# A nanobody against an OmpR family regulator, step by step

The surface this nanobody covered on its target, a DNA-binding response regulator of the OmpR family from Bacteroidota, had two parts: an exposed strand edge and a largely hydrophobic helix face.

Target sequence: MSKHRPDMVILDIMLPDGNGLDICNVLKRNIKTHDIPVMMMSANNHLNAVKAKCDAEDFINKPFDLNDFVNRVDKHLLN

Starting nanobody: QVQLQESGGGLVQPGGSLRLSCTASESLDSILYIGWYRQISGKERELVARIIIGSDSIDYSDSVKGRFTITRDNTKNTVYLQMNSLKRGDTAVYYCNAIDDSGFIMFVIWGQGTQVTVSS

The two are predicted to dock like this:
Amino acid sequence: MSKHRPDMVILDIMLPDGNGLDICNVLKRNIKTHDIPVMMMSANNHLNAVKAKCDAEDFINKPFDLNDFVNRVDKHLLN
Amino acid sequence: QVQLQESGGGLVQPGGSLRLSCTASESLDSILYIGWYRQISGKERELVARIIIGSDSIDYSDSVKGRFTITRDNTKNTVYLQMNSLKRGDTAVYYCNAIDDSGFIMFVIWGQGTQVTVSS
Repeated sequence: MSKHRPDMVILDIMLPDGNGLDICNVLKRNIKTHDIPVMMMSANNHLNAVKAKCDAEDFINKPFDLNDFVNRVDKHLLN
Repeated sequence: QVQLQESGGGLVQPGGSLRLSCTASESLDSILYIGWYRQISGKERELVARIIIGSDSIDYSDSVKGRFTITRDNTKNTVYLQMNSLKRGDTAVYYCNAIDDSGFIMFVIWGQGTQVTVSS
């Protein structure tokens, strides 16, 4: 039985260390994790720079409505 | 990261009731969201009911509204789906799904599923 991995990862770009992009890039470069959907969360003024720097499947501005957030997550899970 | 275990599925006659359980391996305090989904044979998985844990905001799909009720028990790290007035069209594999909020990283996790069969 294979080890359980998440079905999707959601990353805030604004970590205490300052770089959620590094986590996105690690996930996308690893053969065991590159197919896990990644959504990046960012404040509005940073979103375009984030899109250029990692191969995440989706990008969402903060602040967001929680129901809208869950609906967007569902879109990536329910294909 | 959290793991989910569903239970409570089974065979029931039309008009009957079942209660499904989704038990998390960690406290519900770290979970943003738990949703119940189902996959009817030959169809895509669909949302049935969901709860946003922090606000207790609950939504039901139109097909189950008034018949299904979601509740939770924080002391057991469990969310329940009470299914009343079951119809043959409710036959499906039922899955729970969670968003585990670890602060700056959130994980989305599915359970393994539990079969509900409504048949005479």

Numbering runs sequentially along each chain, without an antibody scheme. The nanobody's CDR3 paired backbone to backbone with target residues from Asp7 to Asp12, while all three CDRs and part of the framework met the helix from Leu66 to Leu78.

Every structure and change in binding described here was computed from modelled interfaces, not measured. Each step altered the nanobody and was compared with the parent, the best design up to that point.

## Step 1: Y33I and N97F

Tyr33 in CDR1 rested on target Val70, and Asn97 in CDR3 only grazed target Leu77. The predicted effect of the pair was strongly negative, and it was dropped. The model could not place the nanobody reliably, so there were no new contacts to interpret, and neither substitution could be singled out.

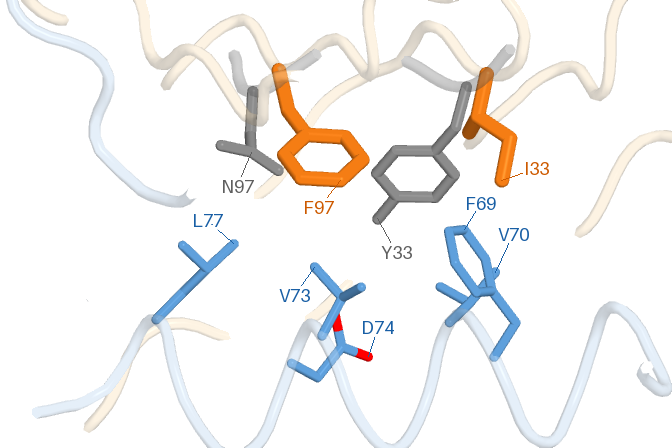
Y33I and N97F near target Val70, Asp74 and Leu77, with old side chains gray, new ones orange and target residues blue. These views use one predicted model apiece and draw its polar contacts as dashes; some don't hold up in repeat predictions, and the text doesn't count them.

## Step 2: D29S

Asp29 in CDR1 had no lasting contact with the target. The calculation was indifferent to serine, and the parent stayed. Ser29 made no contact either, suggesting that this negative charge mattered little.

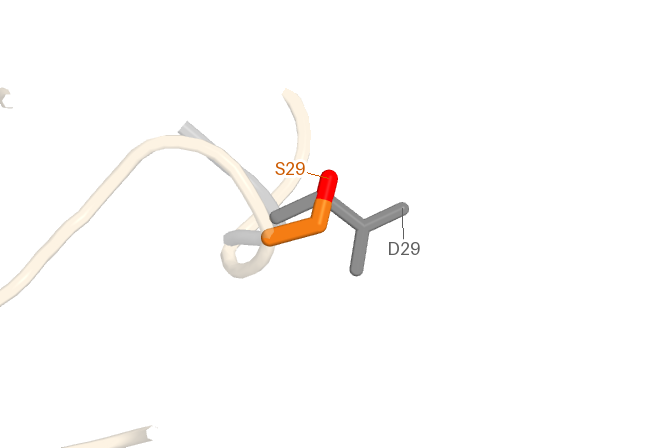
D29S, with no target residue close enough to draw.

## Step 3: F104Y

Phe104 in CDR3 lay against target Leu15 and Pro16 and shared a backbone hydrogen bond with target Asp12. Tyrosine was predicted to be tolerated, without displacing the parent. It preserved those interactions and also leaned on Asp12, but its hydroxyl brought no evident benefit.

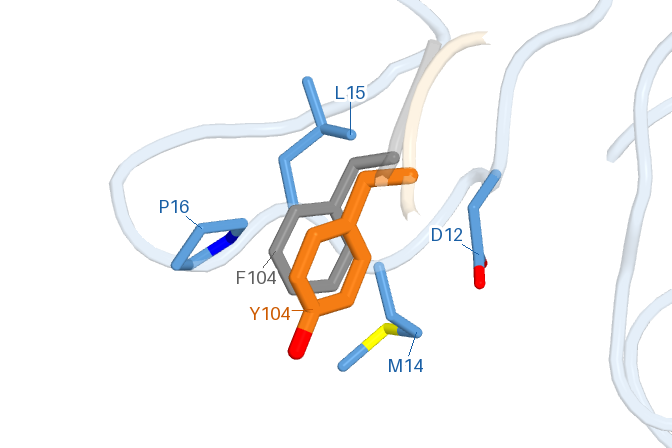
F104Y beside target Asp12, Leu15 and Pro16.

## Step 4: I52F

Ile52 in CDR2 touched target Leu66. The calculation strongly favored phenylalanine, and this design became the parent.

The ring spanned target Leu66 and Val70, and the nanobody's Ile99 gained contact with target Phe69. Meanwhile, its Leu32 left target Leu66, and its Arg50 lost a hydrogen bond to target Asn71. Broader hydrophobic coverage of the helix may have helped in this parent, though the ring's own contacts could not be separated from the surrounding shifts.

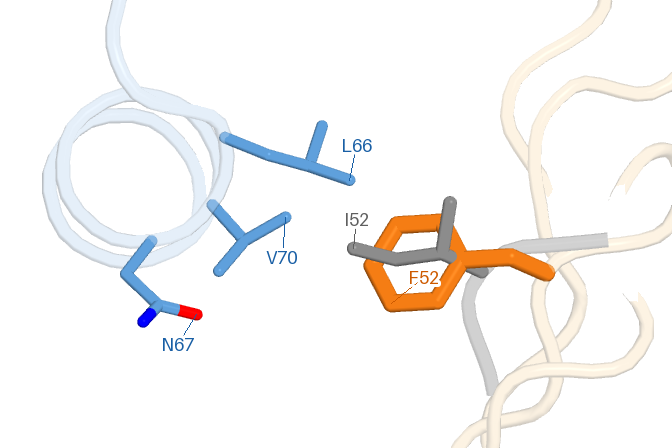
I52F beside target Leu66, Asn67 and Val70.

## Step 5: S30R

Ser30 in CDR1 had no stable partner on the target. Arginine left the prediction essentially unchanged and was not kept. Despite its length and charge, it found no partner either.

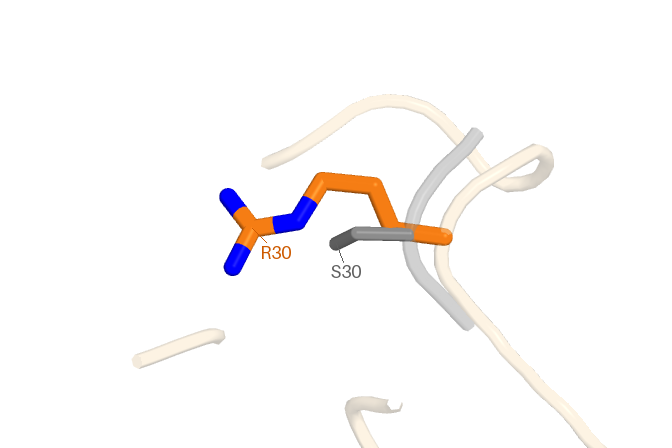
S30R, with no target residue within drawing range.

## Step 6: I105Y

Ile105, on the CDR3 strand, sat against target Leu11. Tyrosine was predicted to be damaging and was set aside. It still touched Leu11 and additionally reached target Ile23. A bulky ring with a polar tip perhaps suited this aliphatic patch less well than isoleucine, whose branched shape also suits a strand.

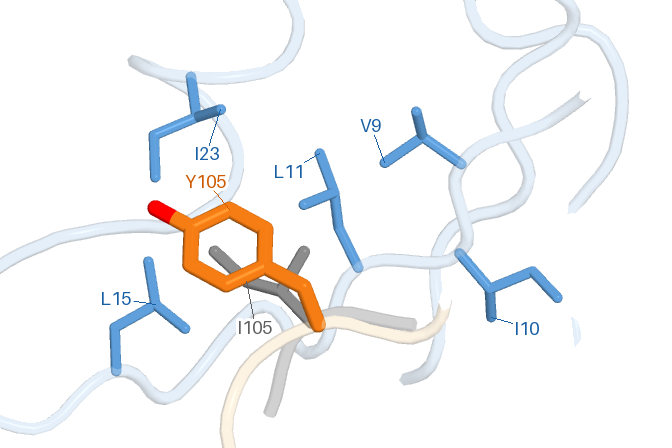
I105Y near target Val9, Leu11 and Ile23.

## Step 7: F104L and F107Y

In this parent, Phe104 touched target Asp12, Leu15 and Pro16 and had its backbone bond to Asp12. Phe107, also in CDR3, covered target Pro6 and Val9. The pair was disfavored by the calculation and discarded.

Leu104 retained Leu15 and Pro16 but lost both interactions with Asp12, while Tyr107 kept the old contacts. Fraying of the strand pairing was a plausible cause, although the added hydroxyl at 107 could also have contributed.

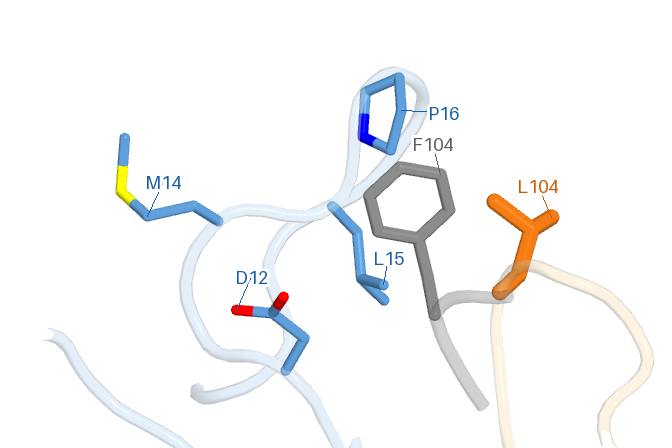
F104L beside target Asp12, Leu15 and Pro16.

## Step 8: F104Y

Phe104, still against target Asp12, Leu15 and Pro16, was changed to tyrosine with Phe52 now present. The predicted effect was neutral, so the parent stood. All three contacts and the backbone bond survived, suggesting that either ring could serve.

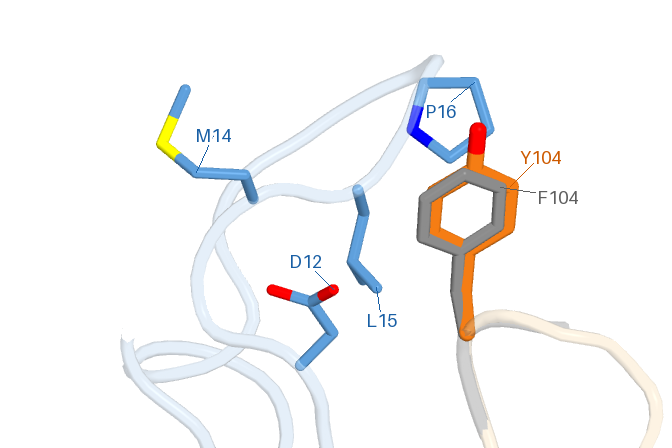
F104Y next to target Asp12, Met14, Leu15 and Pro16.

## Step 9: F52L

Phe52 bridged target Leu66 and Val70. With leucine the predicted effect was negative, and phenylalanine stayed. Leu52 reached only Leu66, so reduced coverage of the helix may have been costly in this particular parent.

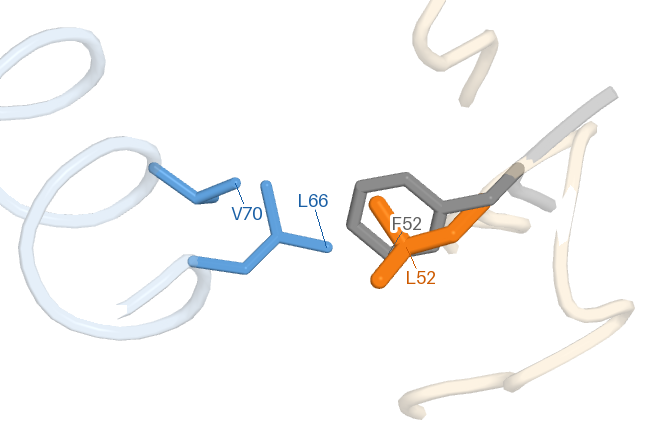
F52L beside target Leu66 and Val70.

## Step 10: F107R

Phe107 lay across target Pro6 and Val9. The calculation disfavored arginine, which was not carried forward. Arg107 touched Pro6 alone, and a flexible, charged side chain was probably a poor replacement for a flat ring on this nonpolar surface.

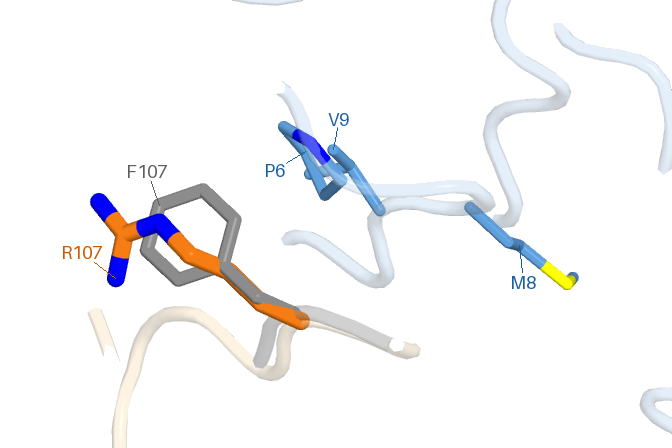
F107R near target Pro6, Met8 and Val9.

## Step 11: S102R

Ser102 in CDR3 made no persistent contact with the target. Arginine was predicted to be advantageous and joined the parent.

Arg102 had no steady partner either. Nearby, contact with target Val9 passed from the nanobody's Phe107 to its Ile105. The loop may have settled differently, but the contacts did not clearly explain the gain.

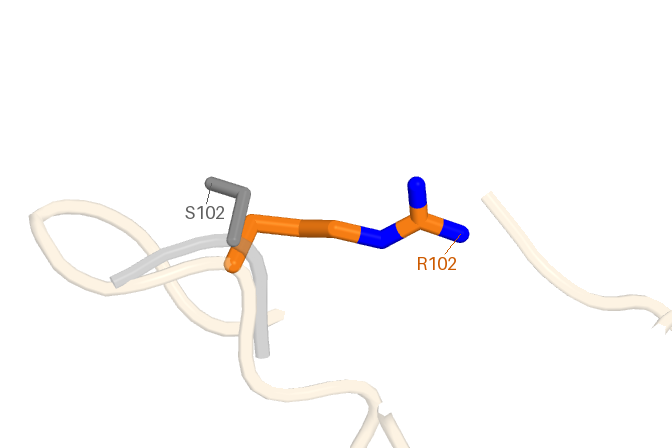
S102R, with no target residue near enough to show.

## Step 12: Y33V and D56G

Tyr33 rested on target Val70, while Asp56 in CDR2 had no regular target contact. Together the substitutions had a positive predicted effect, and both entered the parent.

Val33 only brushed Val70, and Gly56 remained out of contact, so no new interaction accounted for the result, and neither substitution could claim it alone. Tyrosine was evidently dispensable here, hinting that the trouble in step 1 involved more than its removal.

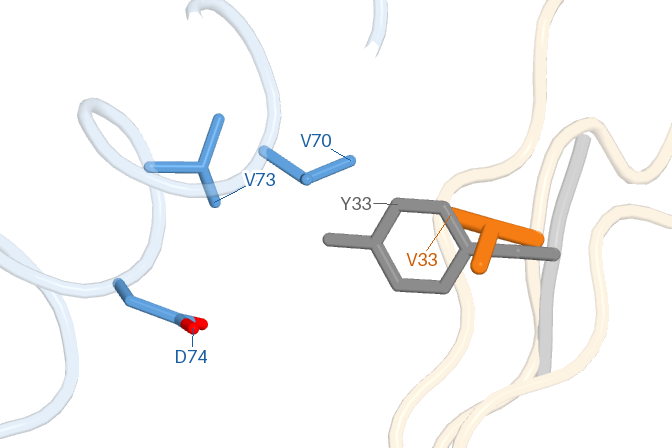
Y33V near target Val70, Val73 and Asp74.

## Step 13: F107G

Phe107 now leaned only on target Pro6. Glycine was predicted to be severely damaging and was rejected. Gly107 scarcely reached target Pro6 and Met8, and the nanobody's Ile105 lost target Val9. Removing the side chain probably both uncovered the proline and loosened the CDR3 strand.

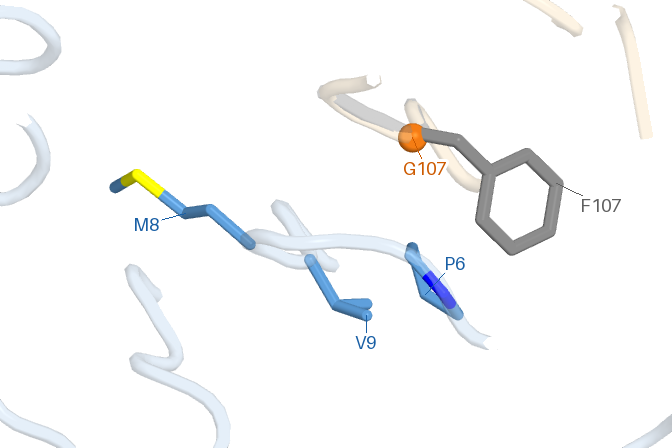
F107G near target Pro6, Met8 and Val9.

## Step 14: F104Y

Phe104 still met target Asp12, Leu15 and Pro16 when tyrosine was tried in the updated parent. The calculation showed no real preference, and phenylalanine remained. The contacts and backbone bond were again intact, consistent with the hydroxyl adding little.

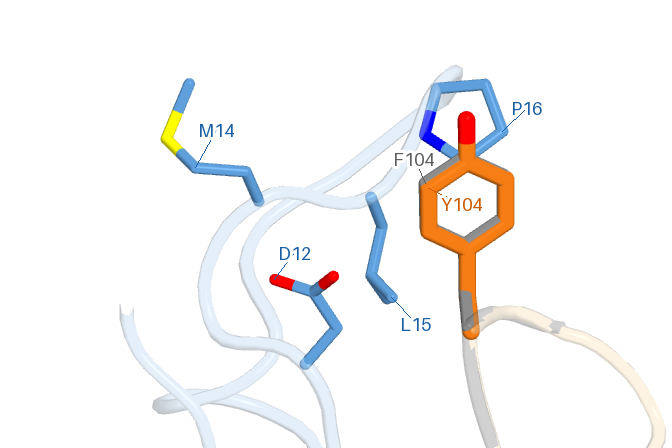
F104Y alongside target Asp12, Leu15 and Pro16.

## Step 15: F52V

Phe52 continued to cover target Leu66 and Val70. Valine was predicted to be tolerated, though it did not replace the parent.

Val52 touched only Leu66, just as the disfavored leucine had, so reaching Val70 could not be a general requirement. The substitutions adopted since step 9 may have made the ring less important, but the contacts left this unresolved.

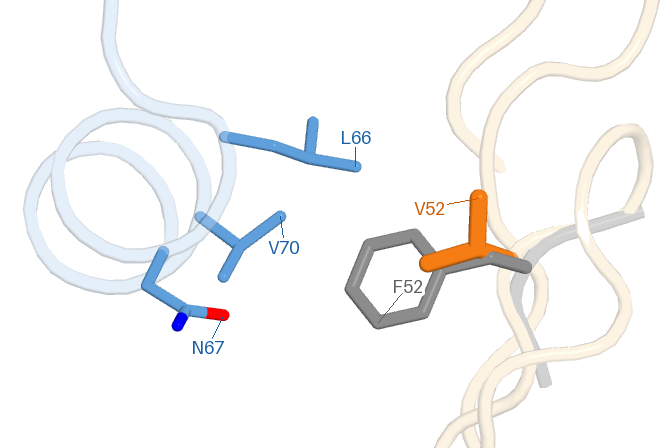
F52V beside target Leu66, Asn67 and Val70.

## Step 16: L32K

Leu32 in CDR1 touched target Leu66 and Phe69. Lysine had little predicted effect and was not adopted. It held on to Phe69, possibly through its hydrocarbon stem, but lost Leu66. Elsewhere, the nanobody's Val33 settled on target Val70 and its Arg45 left target Leu78, changes that may have roughly balanced.

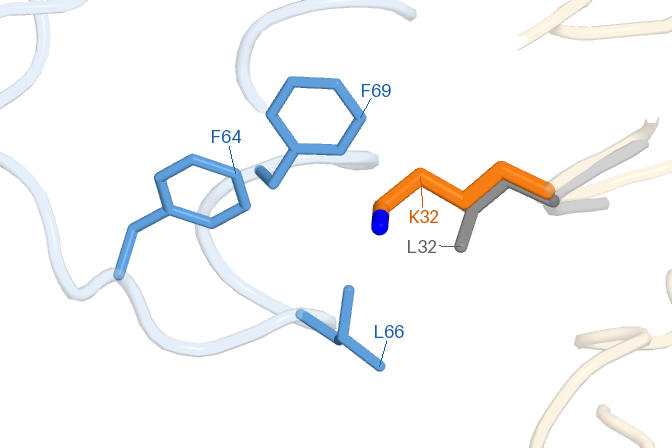
L32K near target Phe64, Leu66 and Phe69.

## What this target wants

The best design came from step 12 and carried Y33V, I52F, D56G and S102R. The calculation strongly favored it over the start and modelled its interface with confidence.

Final nanobody: QVQLQESGGGLVQPGGSLRLSCTASESLDSILVIGWYRQISGKERELVARIFIGSGSIDYSDSVKGRFTITRDNTKNTVYLQMNSLKRGDTAVYYCNAIDDRGFIMFVIWGQGTQVTVSS

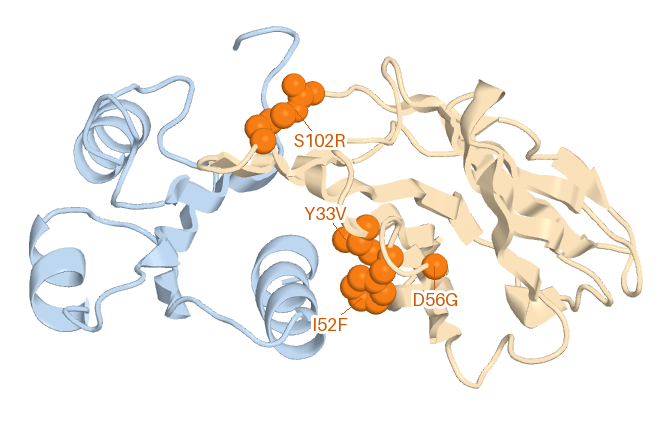
The final complex, with the target pale blue, the nanobody pale orange and side chains that differ from the start as orange spheres.

Along the strand edge, the predictions favored a CDR3 that paired with the backbone of target Asp7, Met8, Ile10 and Asp12. Its preferred side chains were phenylalanine or tyrosine at 104 against target Leu15 and Pro16, isoleucine at 105 against target Val9 and Leu11, and phenylalanine at 107 over target Pro6.

On the helix, they favored hydrophobic cover. The nanobody's Phe52 lay over target Leu66 and Val70, although valine served about as well in the final background. Its Ile99, Met106, Val108 and Trp110 covered target Phe69, Val73, Leu77 and Leu78 between them, while its Tyr37 and Arg50 gave target Asp74 a hydrogen bond and a salt bridge. Those six were never varied, so their roles rested on modelled contacts alone.

Arg102 and the Val33/Gly56 pair were favored for unclear reasons, while nanobody positions 29, 30 and 32 accepted the substitutions tried. The predictions argued against leucine at 52, tyrosine at 105, arginine at 107 and the F104L/F107Y pair, and most strongly against glycine at 107 and the Y33I/N97F pair.